Editing a nanobody against a bacterial EndoU nuclease domain

The starting design was a 116-residue nanobody modelled against a bacterial EndoU nuclease domain-containing protein. Nothing here was measured: every structure and outcome is a computed prediction. Residues are numbered sequentially along each chain, not by an antibody scheme.

Target: MGFYQLGKVGLVIFKTPIAAKGVIQLTKKTFGHTFTTHGDNMTNFLLNRAKGSGMVQGQFLNNQKAAQFILDNVSKTLNGAVNIPIPKGFPARIIMPDGTFKAATHIRLVPSGSGVKTAYPLIP

Starting design: QVQLVESGGGLVRTGGSLRLSCAASGSGVSNRPMKWYRQAPGLQREWIATITSDGHTYYASSVEGRFTGSRENEETVYLYLNNLEPEDTAVYYCEVSIRGGLISYWGQGTQVTVSS

Co-folded model of the target and the binder:
């Protein structure tokens, strides 16, 4: 017995598995490298990458809320990657190369054929 | 081959201003994020600013509000240094990375010296 949440890319409808208690499964088919790179347990990795690259790094602070937001907005990627505004207080941040943090204002979604290949918080 | 050239450094008094330039040339560097670092004597190289391909800017907390970066075009960025203090004395470097960050190129640096 499985549970699914429907998603849409353009006119194509797809399903993503949801565990029995409403927990979204964070599969690579649906989310690509989103949570293995930008997830709520990736703080030290992202701090090191920001410092080493000189590029800001986005991090989600609540993987389930990020997953829900991505699924709710993936249809907006019909013509390629998009930056979607997030409400104040959304659990996402920007890690600066000097190790300081800023609140994110948007989430970038980079589409794949079955969801996103990646998504991450940013300030455009 | 990739080349980065910084310029615009010099000697200024406390409270003074300078404009630094970084010009990049070579295969694969057009319209890449360009970063500014500085290195004071005896210290590690410190990130200070990033100018993205579309011109957005990020600053280290140590310089935010005083330094302003801008992108002139796909190959050239500026860094405006305002309200300079003696602690800003350093060699200023620009950097660009290609191949997903696997290869980094650095300029030779431009010296900024701030006198009291």
């Amino acid at each position: 017995m499985g549970f699914y949440q429907l998603g849409k890319v353009g006119l194509v409808i797809f399903k993503t598995p949801i565990a029995a208690k409403g927990v979204i499964q964070l599969t690579k088919k649906t989310f690509g490298h989103t949570f293995t790179t930008h997830g709520d347990n990736m703080t030290n990795f992202l701090l090191n990458r920001a410092k080493g690259s000189g590029m800001v790094q986005g991090q989600f602070l609540n993987n389930q809320k990020a997953a829900q937001f991505i699924l709710d907005n993936v249809s907006k990627t019909l013509n390629g990657a998009v930056n979607i505004p997030i409400p104040k207080g959304f659990p996402a941040r920007i890690i600066m190369p000097d190790g300081t943090f800023k609140a994110a204002t948007h989430i970038r979604l980079v589409p794949s054929g079955s969801g996103v290949k990646t998504a991450y918080p940013l300030i455009p | 081959q990739v080349q980065l050239v910084e310029s615009g450094g010099g000697l200024v008094r406390t409270g003074g201003s300078l404009r630094l330039s970084c010009a990049a040339s070579g295969s694969g560097v057009s319209n890449r994020p360009m970063k500014w670092y500085r290195q004071a004597p005896g210290l590690q190289r410190e990130w200070i600013a990033t100018i993205t391909s579309d011109g957005h800017t990020y600053y280290a907390s140590s310089v935010e509000g005083r330094f302003t970066g801008s992108r002139e075009n796909e190959e050239t960025v500026y860094l405006y240094l305002n309200n300079l203090e003696p602690e800003d004395t350093a060699v200023y470097y620009c950097e660009v990375s290609i191949r997903g960050g696997l290869i980094s190129y650095w300029g030779q640096g431009t010296q900024v010296t701030v006198s009291s």

The nanobody sat mainly against target loops. Its Pro33 and Lys35 in CDR1 and Thr50 in CDR2 gathered around target Met55, with Thr50 also hydrogen bonding to the backbone of target Gly54. Further along CDR2, His56 and Tyr58 hydrogen bonded to the backbone of the target's last residues, Pro124 and Ile123 respectively, and the Tyr58 ring rested on target Val56 and Met96. From the framework, Trp47 lay against target Pro97 and Asp98, Ala60 and Ser61 met that same aspartate, and Glu64 formed a salt bridge with target Lys102. This was the first working design.

The first mutant changed tyrosine 58 to phenylalanine and ranked far lower, with no reliable pose. The edit kept the ring but removed the hydroxyl, so the bond to the target's Ile123 backbone may have mattered in this particular sequence.

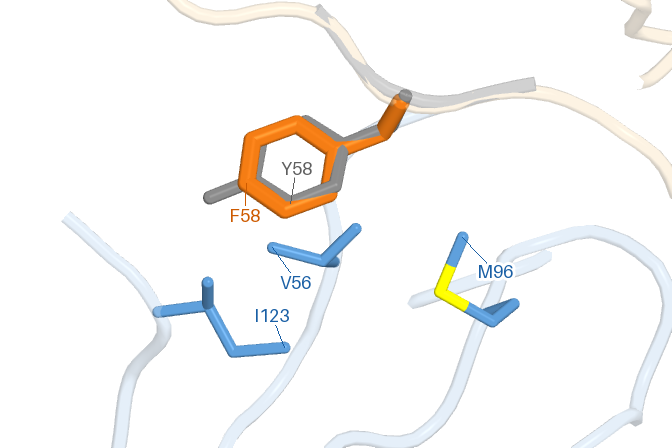
Tyrosine 58 to phenylalanine, overlaid on the earlier pose near target Val56, Met96 and Ile123, with the old side chain gray, the new one orange and target residues blue. Each close-up shows one of several predicted models, with close polar atoms joined by dashes; a bond that most other predictions lack is treated as absent in the text.

Changing lysine 35 to arginine, threonine 50 to arginine and tyrosine 58 to phenylalanine also ranked far lower. No convincing complex emerged. Two arginines could have crowded target Gly54 and Met55, but the phenylalanine alone had already been enough to lose the pose.

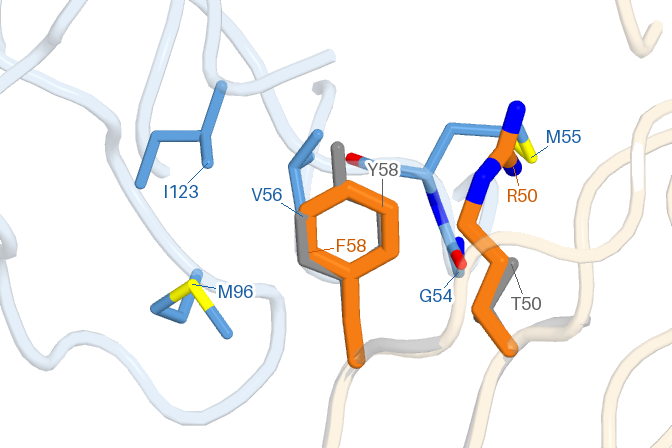
Tyrosine 58 to phenylalanine and threonine 50 to arginine, overlaid on the earlier pose near target Gly54, Met55, Val56 and Met96.

Proline 33 to isoleucine with tyrosine 58 to tryptophan gave a far lower rank and an uncertain placement. Both side chains grew, perhaps beyond the room available beside target Met55 and over target Val56 and Met96.

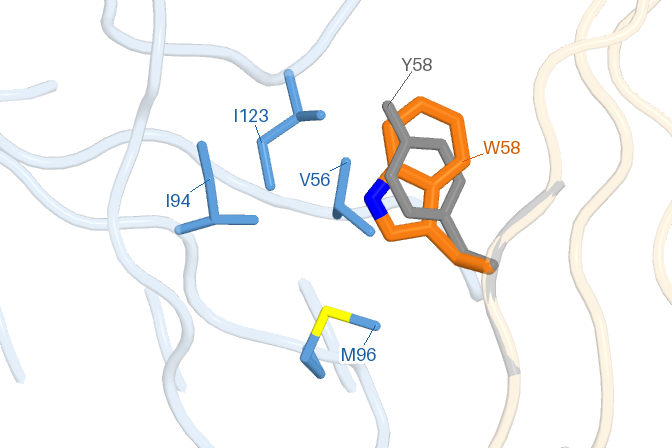
Tyrosine 58 to tryptophan, overlaid on the earlier pose near target Val56, Ile94, Met96 and Ile123.

The next mutant took lysine 35 to glutamine, threonine 50 to phenylalanine and tyrosine 58 to valine. It ranked far lower and could not be placed with confidence. Neither phenylalanine nor valine has a side chain that can hydrogen bond to target backbone as the old residues had, though no single edit could be blamed.

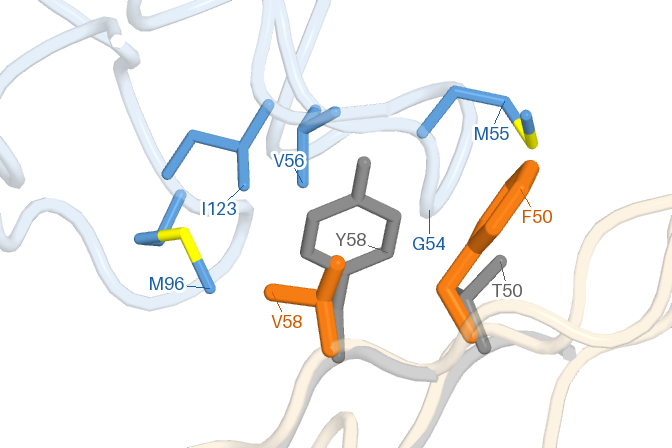
Tyrosine 58 to valine and threonine 50 to phenylalanine, overlaid on the earlier pose near target Gly54, Met55, Val56 and Ile123.

With proline 33 to glutamate and tyrosine 58 to asparagine, the design ranked far lower. The pose was again unresolved. Polar groups had replaced two rings that lay on target methionines, plausibly a poor match for that greasy surface.

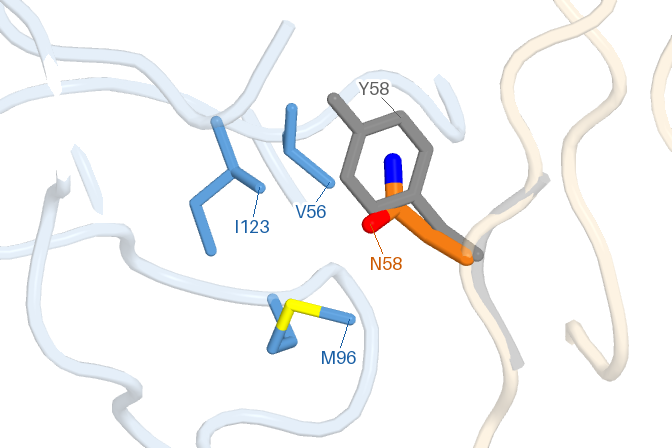
Tyrosine 58 to asparagine, overlaid on the earlier pose near target Val56, Met96 and Ile123.

Proline 33 to arginine, threonine 50 to aspartate and tyrosine 58 to aspartate together ranked far lower, leaving no dependable pose. Charges are costly to bury without partners, and target Met55, Val56 and Met96 offered none.

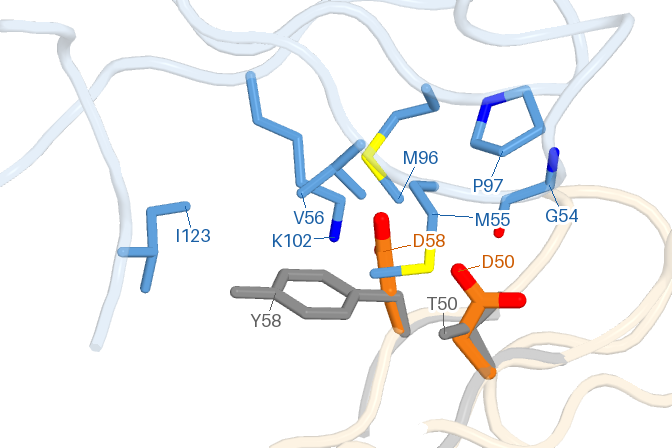
Tyrosine 58 and threonine 50 to aspartate, overlaid on the earlier pose near target Gly54, Met55, Val56 and Met96.

Serine 53 to alanine with histidine 56 to proline ranked higher and became the working design. Binder position 53 had no lasting target contact before or after. Pro56 gave up the histidine's hydrogen bond but stayed against target Pro124. Proline restricts the backbone and may have steadied CDR2, although the two edits were not separated.

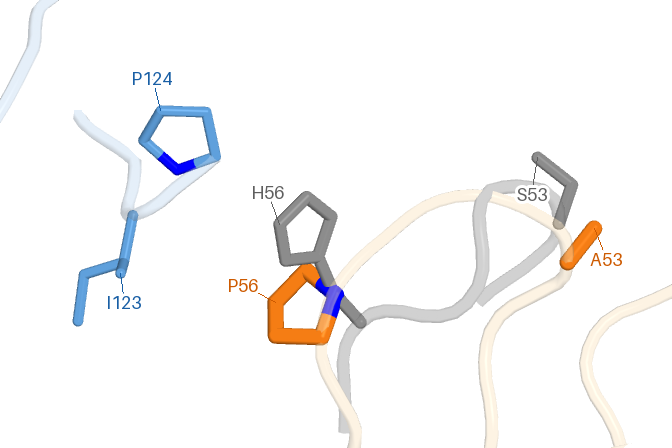
Histidine 56 to proline and serine 53 to alanine, with target Ile123 and Pro124.

On this new background, proline 33 to alanine with tyrosine 58 to valine ranked far lower. No trustworthy pose remained. Both replacements were nonpolar but smaller, and probably covered too little of target Met55, Val56 and Met96.

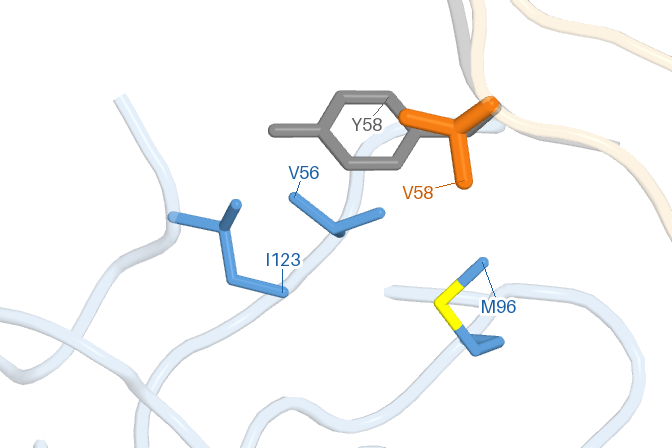
Tyrosine 58 to valine, overlaid on the earlier pose near target Val56, Met96 and Ile123.

A mutant pairing tyrosine 58 to tryptophan with tyrosine 59 to phenylalanine ranked far lower. The nanobody adopted a different pose, with Trp58 against target Val74, Ser114 and Gly115. Binder Tyr59 had only grazed target Met96, and Phe59 made no steady contact. The larger ring at 58 seemed the likelier cause.

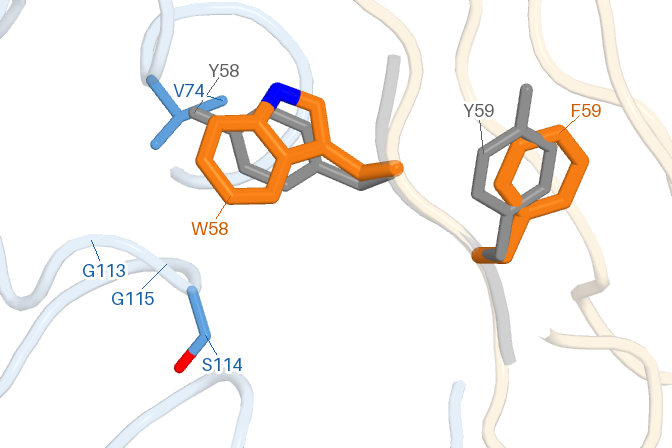
Tyrosine 58 to tryptophan and tyrosine 59 to phenylalanine, with the old binder overlaid on the new pose near target Val74, Ser114 and Gly115.

Valine 29 to isoleucine, threonine 52 to glutamine and tyrosine 58 to phenylalanine ranked higher, and all three were carried forward. Binder Ile29, like the valine, had no steady target contact, while Gln52 newly brushed target Met55. Phe58 lost the backbone hydrogen bond but lay against target Ile123 as well as Val56 and Met96. Binder Ser61 also regained a hydrogen bond to target Asp98. The hydroxyl at 58 was therefore dispensable here, unlike in the starting sequence. Pro56 or any of the other accumulated edits could have made that difference.

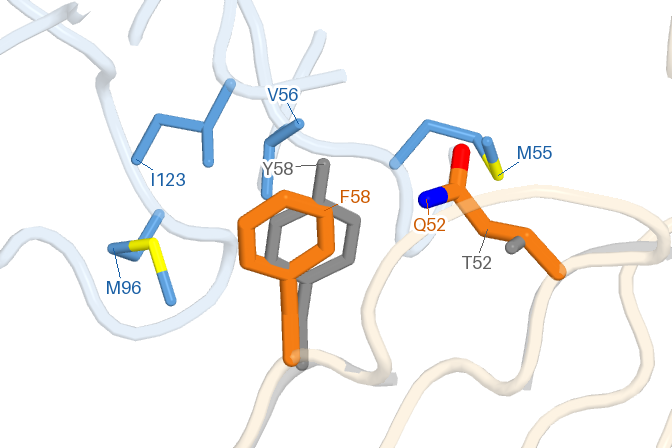
Tyrosine 58 to phenylalanine and threonine 52 to glutamine, with target Met55, Val56, Met96 and Ile123.

The single edit of aspartate 54 to glutamate ranked higher and joined the working design. This CDR2 residue made no persistent target contact in either form, so the contacts did not explain the gain.

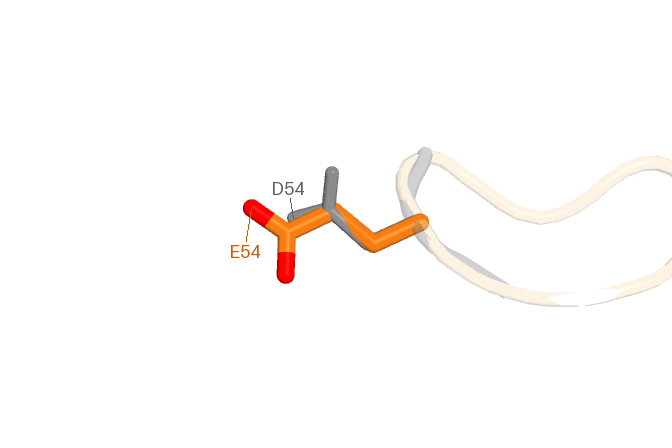
Aspartate 54 to glutamate, with no target residue close enough to be drawn.

Proline 33 to aspartate, on its own, ranked lower. Asp33 still touched target Met55, and binder Ala60 picked up contact with target Asp98. A carboxylate was presumably a poorer neighbour for methionine than the nonpolar proline ring.

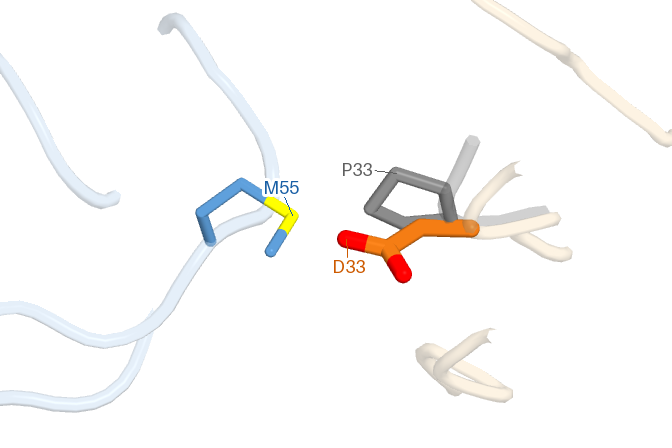
Proline 33 to aspartate, with target Met55.

A far lower rank followed proline 33 to leucine, proline 56 to leucine and phenylalanine 58 to isoleucine. The nanobody had no settled placement. The old rings had covered target Met55, the Ile123 and Pro124 tail, and Val56 and Met96. Since every replacement was hydrophobic, shape or rigidity probably mattered too.

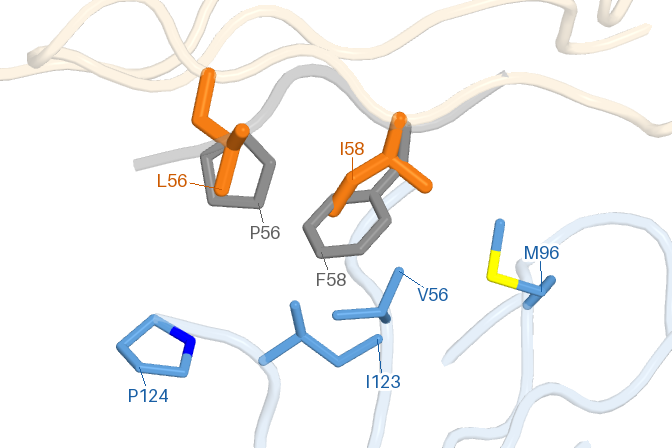
Phenylalanine 58 to isoleucine and proline 56 to leucine, overlaid on the earlier pose near target Val56, Met96, Ile123 and Pro124.

Proline 56 to leucine, phenylalanine 58 to methionine and tyrosine 59 to leucine ranked far lower. The pose changed: Leu56 left the target's tail for Ser75, Met58 moved to target Leu71 and Val74, and Leu59 made no lasting contact. Flexible side chains apparently could not hold CDR2 on its original patch.

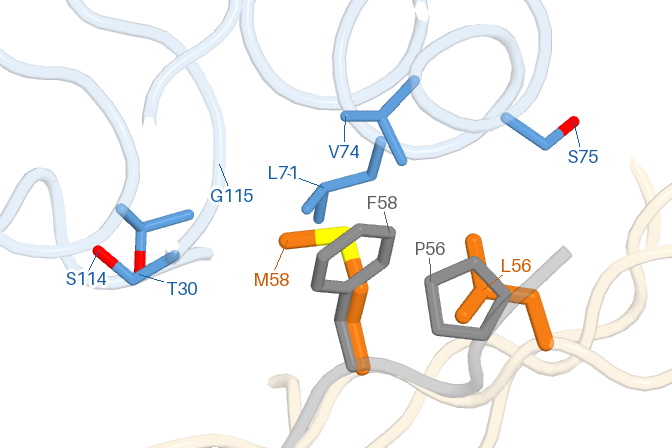
Phenylalanine 58 to methionine and proline 56 to leucine, with the old binder overlaid on the new pose near target Leu71, Val74 and Ser75.

When proline 33 to tyrosine was combined with glycine 55 to glutamate, the mutant ranked far lower. Tyr33 stayed on target Met55, but binder Thr50 lost its contact there, suggesting that the bulky ring had disturbed the fit. Binder Glu55 only skimmed target Pro124, as the glycine had, though it may have strained the loop. A gained contact between binder Ala60 and target Asp98 did not compensate.

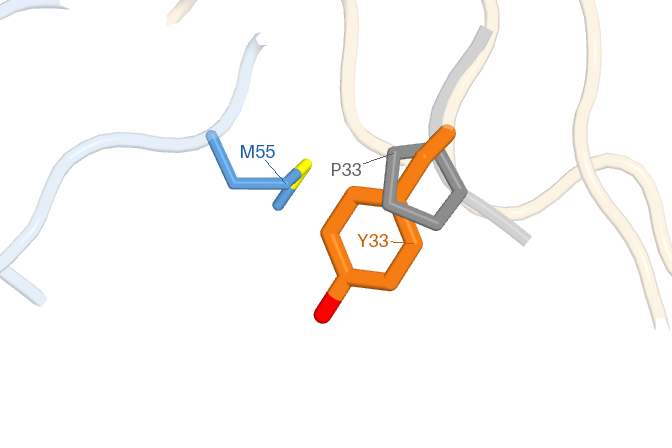
Proline 33 to tyrosine, with target Met55.

Proline 56 to tyrosine with phenylalanine 58 to tyrosine ranked far lower. Tyr58 restored the hydrogen bond to the target's Ile123 backbone, and Tyr56 formed one with target Lys102, but it left target Pro124 and the pose shifted. Tyr58 had served in earlier working designs, which pointed to position 56 as the likelier problem.

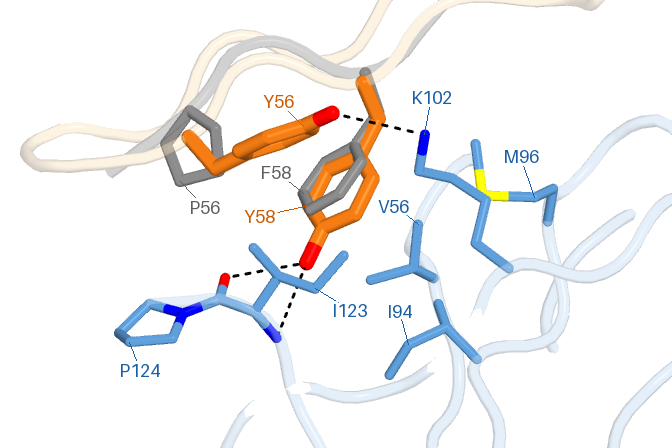
Phenylalanine 58 and proline 56 to tyrosine, with target Val56, Met96, Lys102, Ile123 and Pro124.

Proline 33 to isoleucine plus proline 56 to tyrosine ranked far lower, without a credible pose. Losing both prolines may have loosened the loops facing target Met55 and the target's tail, while adding bulk at each site.

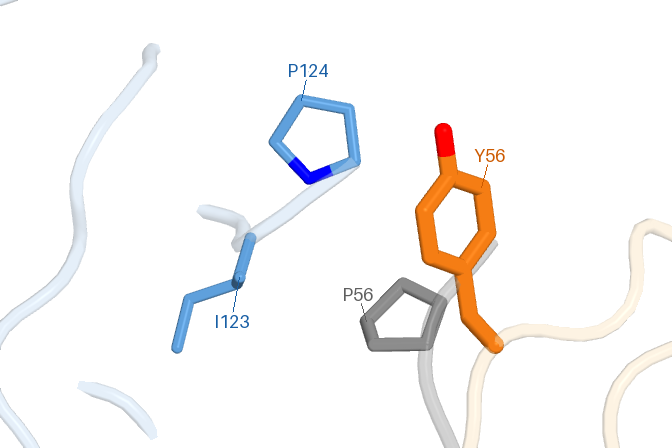
Proline 56 to tyrosine, overlaid on the earlier pose near target Ile123 and Pro124.

Lysine 35 to valine with phenylalanine 58 to glutamate ranked far lower, and the complex could not be modelled confidently. Binder Lys35 had lain along target Gly54 and Met55 and hydrogen bonded to the backbone of target Ser53, which valine's side chain cannot do. Glutamate at 58 would have put a charge on a hydrophobic patch.

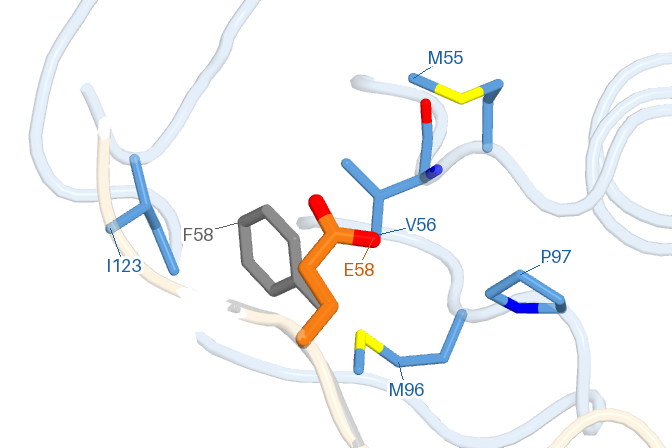
Phenylalanine 58 to glutamate, overlaid on the earlier pose near target Val56, Met96 and Ile123.

The best design overall carried Ile29, Gln52, Ala53, Glu54, Pro56 and Phe58. It ranked far higher than the start, with a confidently predicted interface.

Final design: QVQLVESGGGLVRTGGSLRLSCAASGSGISNRPMKWYRQAPGLQREWIATIQAEGPTFYASSVEGRFTGSRENEETVYLYLNNLEPEDTAVYYCEVSIRGGLISYWGQGTQVTVSS

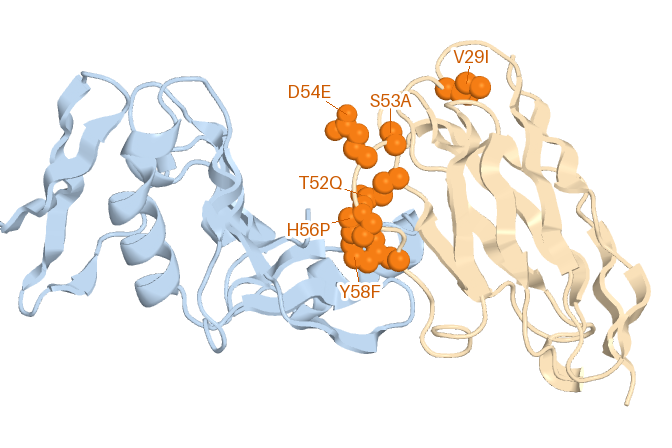
The whole final complex, with the target pale blue, the binder pale orange and side chains that differ from the start shown as orange spheres.

For this target, the predictions favored a six-membered aromatic ring at binder position 58, over target Val56, Met96 and Ile123: tyrosine in the starting sequence, or phenylalanine in the edited one. They favored compact prolines at binder 56, against the target's tail, and at 33, against target Met55. Binder Lys35 and Thr50 supplied hydrogen bonds to the backbone beside that methionine, though they were only ever replaced alongside position 58. The framework's Trp47, Ser61 and Glu64, never edited, provided a ring for target Pro97, hydrogen bonds for Asp98 and a countercharge for Lys102. Away from the interface, glutamate was preferred to aspartate at binder 54. The predictions disfavored mutants with charges on the hydrophobic patches, tryptophan or nonaromatic residues at 58, or bulky replacements for either proline, even when these added hydrogen bonds.